The target is a DUF7674 domain-containing protein from Actinomycetes.

Target sequence: MIISRAPVGAPSWWPDLLRGNGILADRDGRELAAWTALAGPAAEFPLALRLAALARALAAHLSEVDVEHRRRLFEILERVFVTGSEYDAAAVATGFFEALLNAWDRGFPLRAVWSQLGPESRAYCLAWNELSGMDSPEWMYEGDVGR

Starting binder sequence: MTKEEKIEKIEEYLDDFLNVMHHLSNLYDKNVEQYGKDSPEAQNLKIFMEEEIDAFSKFLENVLKRL

All structures and outcomes here are computed predictions, not assay measurements.

## Candidate 1: Y13F

The binder bearing Y13F is predicted to stick to the target far better than the starting sequence. On binder helix 1, Y13 hydrogen-bonds to target E31 and packs against E31, W35, L38, F45 and L49. F13 keeps W35, L38 and F45, adds A34, and gives up E31 and L49. Binder F48 and F56 also gain contacts with target A91 and W35, respectively. This largely hydrophobic patch seems to prefer a ring without a hydroxyl, even at the cost of a hydrogen bond. This candidate becomes the parent sequence.

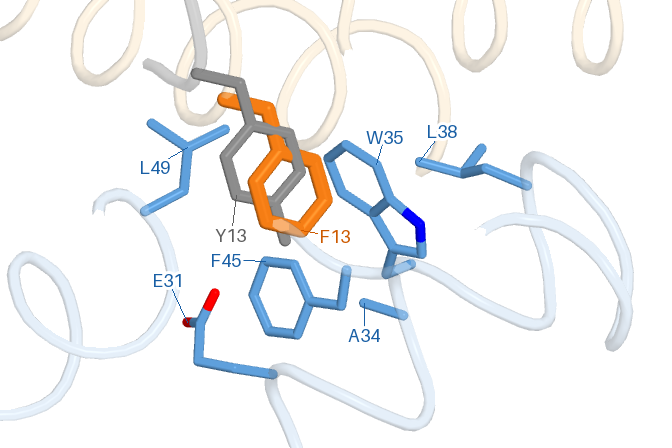
Y13F, with the old side chain in gray, the new one in orange, and target E31, A34, W35, L38, F45 and L49 in blue. In every panel, a dashed line is a polar contact in that particular model; the text goes by what most predictions agree on, which may be fewer bonds.

## Candidate 2: N62Y

N62Y yields what is expected to be a far poorer binder than the parent sequence. On helix 2, N62 rests against target A39, while Y62 spreads across L38, A39 and G40. Binder V63 and R66 both lose contact with A39, suggesting that the large ring displaces its neighbors. N62 stays.

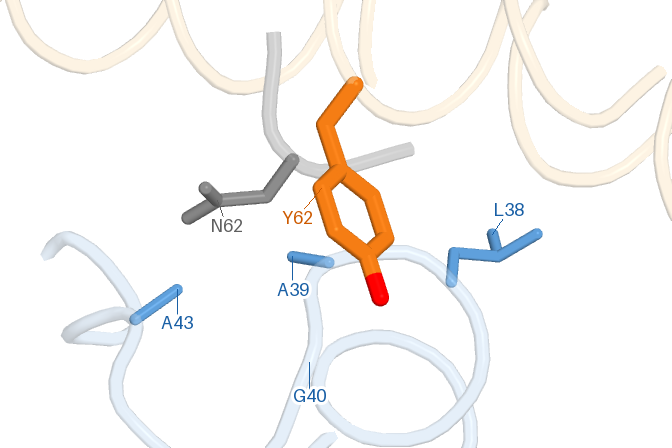
N62Y beside target L38, A39, G40 and A43.

## Candidate 3: K6F

When K6F is introduced into the parent sequence, predicted binding is greatly weakened. Either side chain, early in helix 1, touches target L38. Elsewhere, binder N62 and R66 gain hydrogen bonds to the target backbone, but M1, V63 and R66 lose packing against target L38 or A39. A rigid ring may shift how this end of the binder sits. The mutation is dropped.

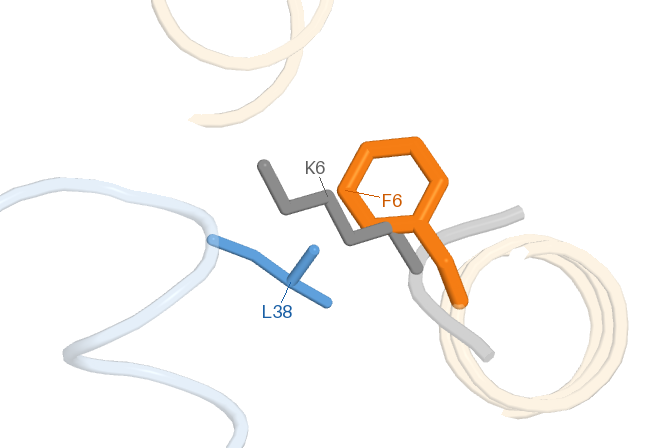
K6F next to target L38.

## Candidate 4: D16R

In the D16R variant, the modelled interaction with the target is weakened. D16, on helix 1, forms a salt bridge with target R56. Arginine pairs with target E31 instead, but brings its positive charge close to R56. The new pair probably cannot offset that repulsion and the loss of the original bridge. D16 stays.

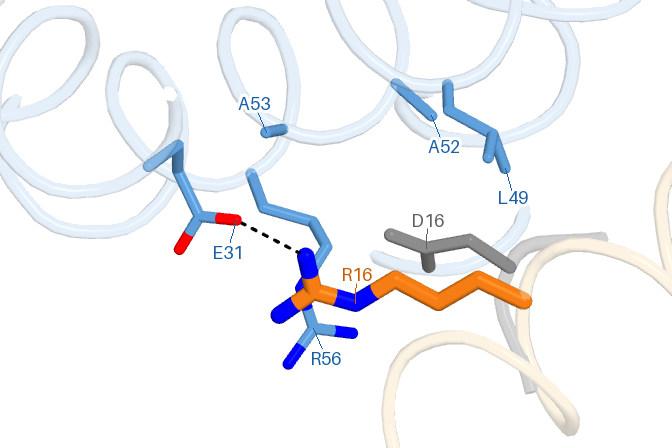
D16R with target E31, L49, A52, A53 and R56.

## Candidate 5: F56K

The binder bearing F56K is predicted to hold the target far less well than the parent sequence. F56, on helix 2, lies against target W35 and L49. With lysine, the binder cannot be placed reliably, so its new contacts are unknown. Burying a charge against these hydrophobic side chains is a plausible cost. F56 is retained.

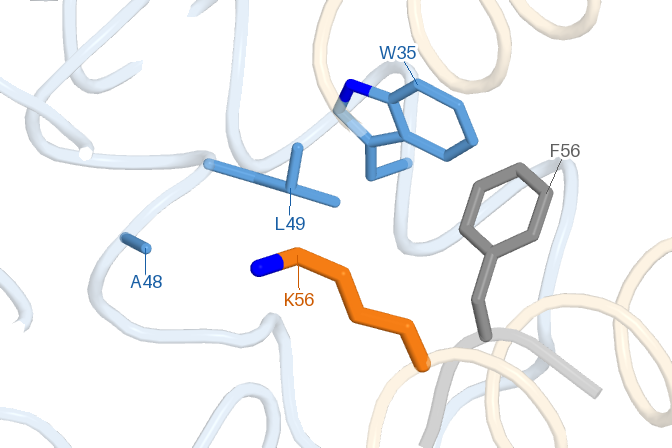
F56K with target W35, A48 and L49.

## Candidate 6: H23V

H23V gives a better predicted binder than the parent sequence. Both residues at this helix 1 position touch target T94, E98 and W128, so the contacts alone do not explain the gain. A compact nonpolar side chain may fit there without the cost of stripping water from histidine. V23 is carried forward.

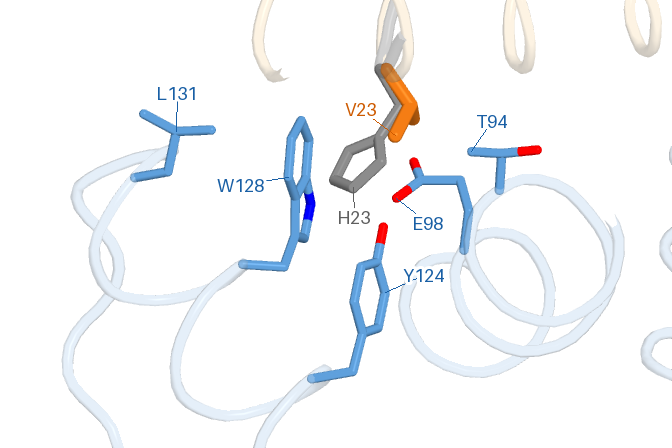
H23V among target T94, E98, Y124, W128 and L131.

## Candidate 7: K9I

When K9I enters the parent sequence, computed binding falls sharply. K9, on helix 1, makes a salt bridge with target E31 and lies along A34 and L38. The mutant yields no dependable binding geometry. Isoleucine is hydrophobic but cannot pair with E31, which suggests that the charge or reach of lysine matters. K9 stays.

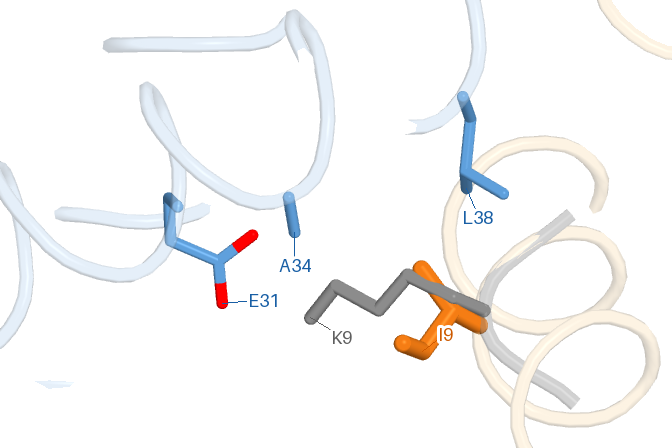
K9I near target E31, A34 and L38.

## Candidate 8: F59D

In the F59D variant, the predicted interaction is weaker than in the parent sequence. F59, on helix 2, covers target W35, L38 and A39, whereas aspartate reaches only W35. Binder F48 and F56 also lose target A90 and L49, respectively. New contacts, including a salt bridge from binder E52 to target R5, apparently do not make up for the lost hydrophobic packing. The mutation is dropped.

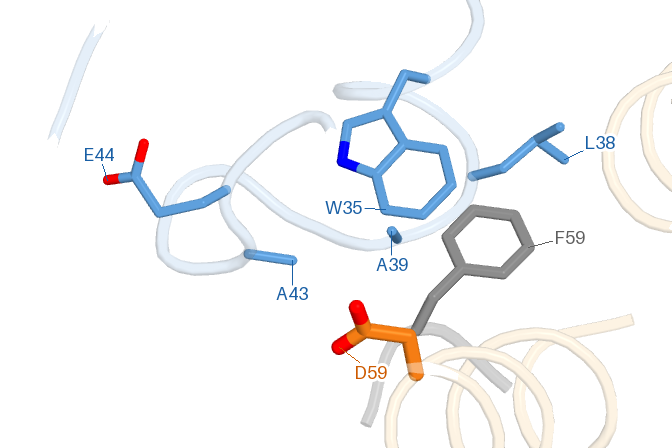
F59D with target W35, L38, A39, A43 and E44.

## Candidate 9: F59Y

The binder bearing F59Y is expected to stick far worse than the parent sequence. Tyrosine keeps target W35 and A39 but loses L38, and binder F56 loses W35. The added hydroxyl may be hard to accommodate on this nonpolar surface. Although the mutation looks conservative, it fares worse than aspartate, a difference the contacts do not explain. F59 stays.

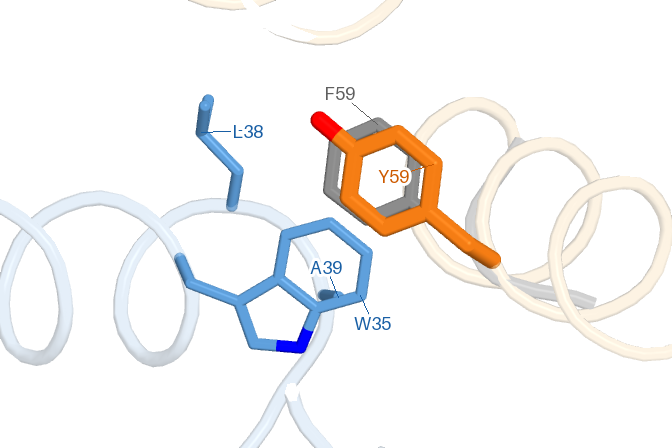
F59Y against target W35, L38 and A39.

## Candidate 10: E51L

E51L makes for a far better predicted binder than the parent sequence. E51, on helix 2, touches target R5 and hydrogen-bonds to the backbone of A6. Leucine gives up that bond and packs against R5, A6 and Y87. Binder N44 also gains target E86, and binder I47 gains target I3. A nonpolar side chain between the target's N-terminal loop and Y87 likely helps seat this stretch of helix. L51 joins the parent sequence.

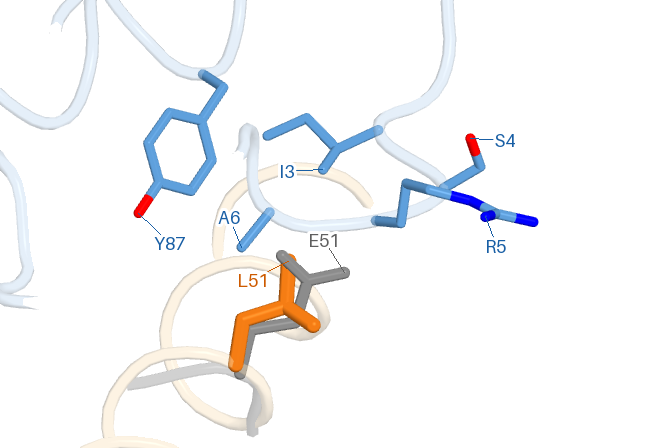
E51L with target I3, S4, R5, A6 and Y87.

## Candidate 11: N26I, E52N and V63A

When N26I, E52N and V63A are introduced together, predicted binding improves. On helix 1, I26 keeps the contact that N26 makes with target W128 but loses L131. On helix 2, E52 hydrogen-bonds to target Y87, while N52 only grazes P46 and A48. Shortening binder V63 to alanine preserves target L38 and releases A39.

Elsewhere, binder F13 gains target E31, binder F17 gains target L49, and binder R66 hydrogen-bonds to the backbone of target A37. The helices may settle more favorably overall, but no single mutation can take the credit. All three are carried forward.

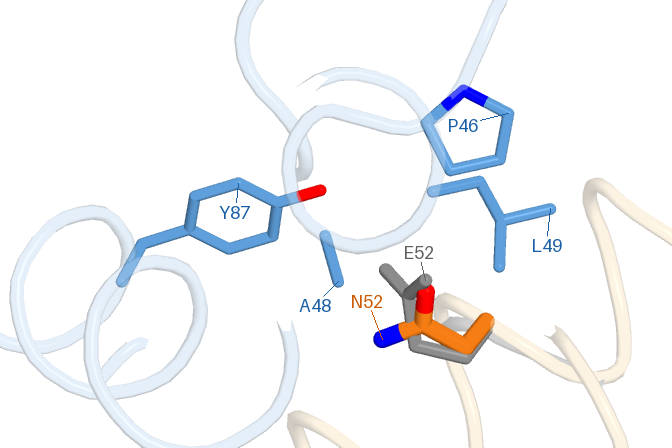
E52N with target P46, A48, L49 and Y87.

## Candidate 12: E41K

In the E41K variant, the modelled interaction is essentially preserved. Neither residue at this helix 2 position makes lasting contact with the target, which probably explains why reversing the charge matters so little. The parent sequence keeps E41.

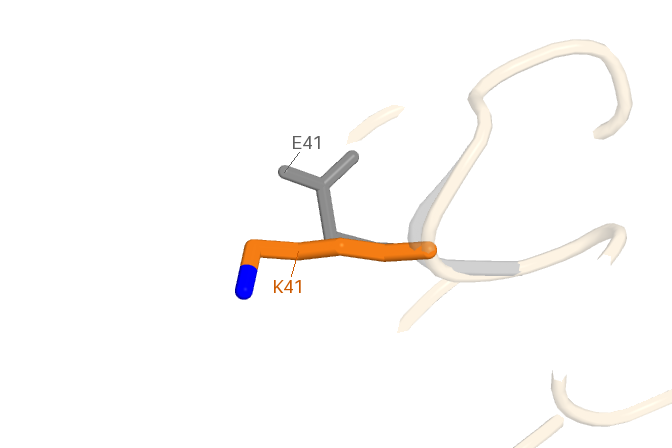
E41K, with no target residue close enough to be drawn.

## Candidate 13: K6Y, L24F and F59N

The binder bearing K6Y, L24F and F59N is predicted to stick far worse than the parent sequence. Beforehand, binder K6 touches target L38, L24 on helix 1 touches target T94, and F59 covers target W35, L38 and A39. The mutant's placement is too uncertain to assign contacts. Earlier candidates cast suspicion on both a ring at position 6 and a polar residue at 59, but the effects cannot be separated, and L24F is untested alone. None is kept.

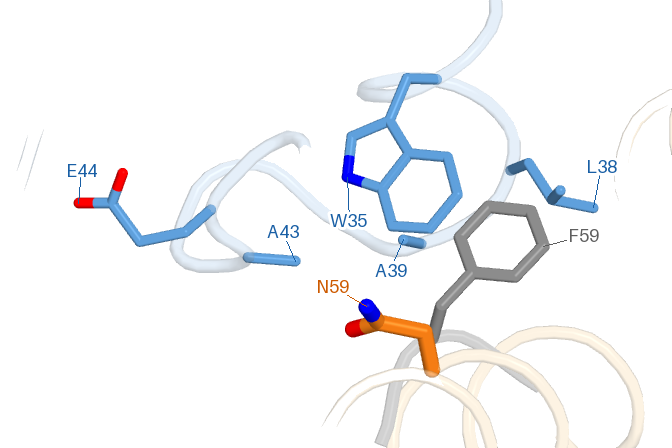
F59N with target W35, L38, A39, A43 and E44.

## Candidate 14: P40Q

P40Q leaves the binder about on par with the parent sequence in the predictions. P40, early in helix 2, only brushes target I2. Glutamine packs against it, while binder N44 loses target E86. These small changes may cancel. P40 stays.

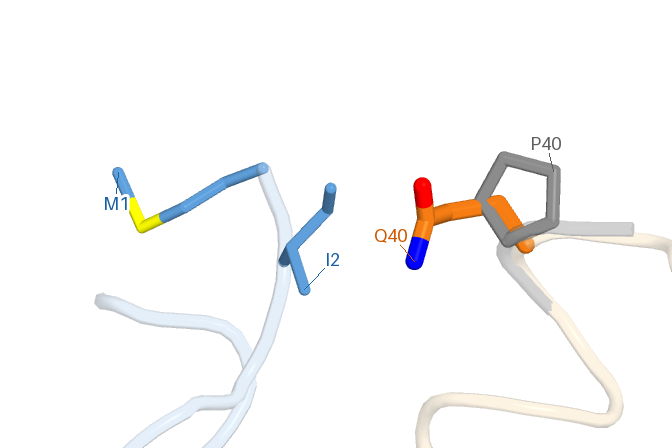
P40Q beside target M1 and I2.

## Candidate 15: K6G

When K6G is introduced, computed binding is essentially unchanged. Glycine retains only a glancing contact with target L38, where lysine packs. The lysine side chain thus seems dispensable, and the K6F penalty more likely reflects the added ring than the lost charge. The parent sequence keeps K6.

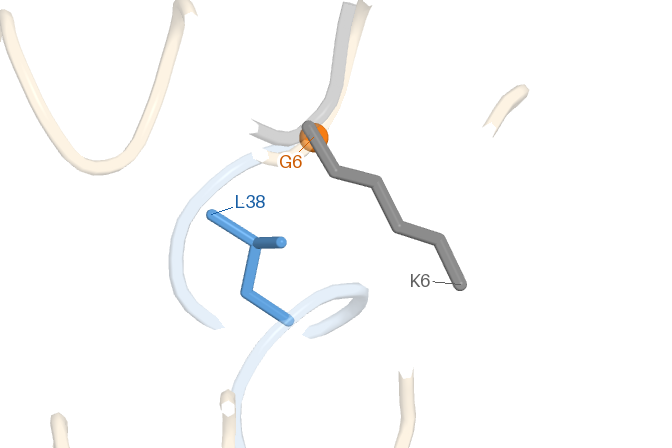
K6G next to target L38.

## Candidate 16: I47R

In the I47R variant, the predicted interaction is preserved. Like isoleucine at this helix 2 position, arginine lies against target I3, and it adds a hydrogen bond to the backbone of S4. That bond may only repay the cost of fixing a long, charged side chain in place. The mutation is not carried forward.

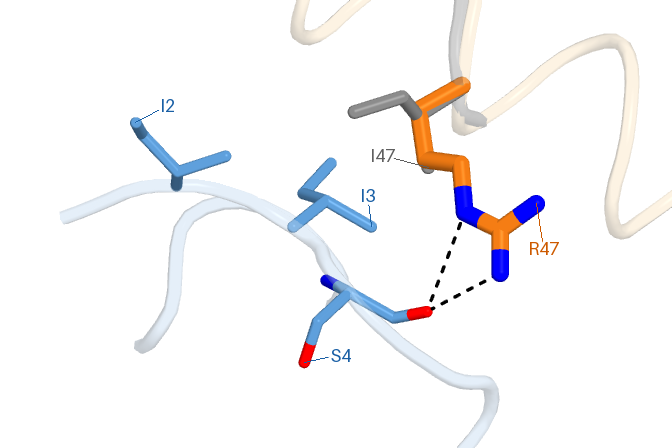
I47R with target I2, I3 and S4.

## Final design and target preferences

The best design overall carries Y13F, H23V, N26I, E51L, E52N and V63A. It is predicted to bind far better than the starting sequence, with a confidently modelled interface.

Final binder sequence: MTKEEKIEKIEEFLDDFLNVMHVLSILYDKNVEQYGKDSPEAQNLKIFMELNIDAFSKFLENALKRL

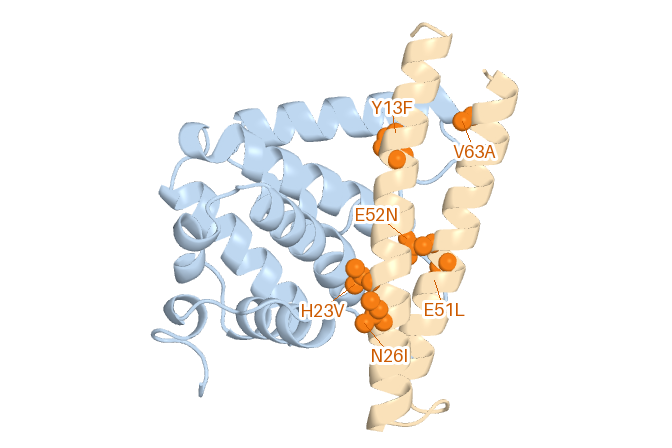
The final complex, with the target in pale blue, the binder in pale orange, and side chains that differ from the start as orange spheres.

The predictions favor phenylalanines at binder positions 13, 56 and 59, together covering the hydrophobic patch of target W35, L38, F45 and L49. Beside that patch they favor complementary charges, with binder K9 facing target E31 and binder D16 facing target R56. Nonpolar side chains also do well further along: valine at 23 against target T94, E98 and W128, and leucine at 51 against target R5, A6 and Y87.

The predictions disfavor a ring hydroxyl at binder position 13 or 59, lysine at 56, aspartate at 59, and disruption of either salt bridge. They also disfavor aromatic bulk at 6 or 62, near target L38 and A39. Binder positions 40, 41 and 47 tolerate the mutations tried without clear benefit. Overall, well-fitted nonpolar packing appears to count for more in predicted binding than an extra hydrogen bond.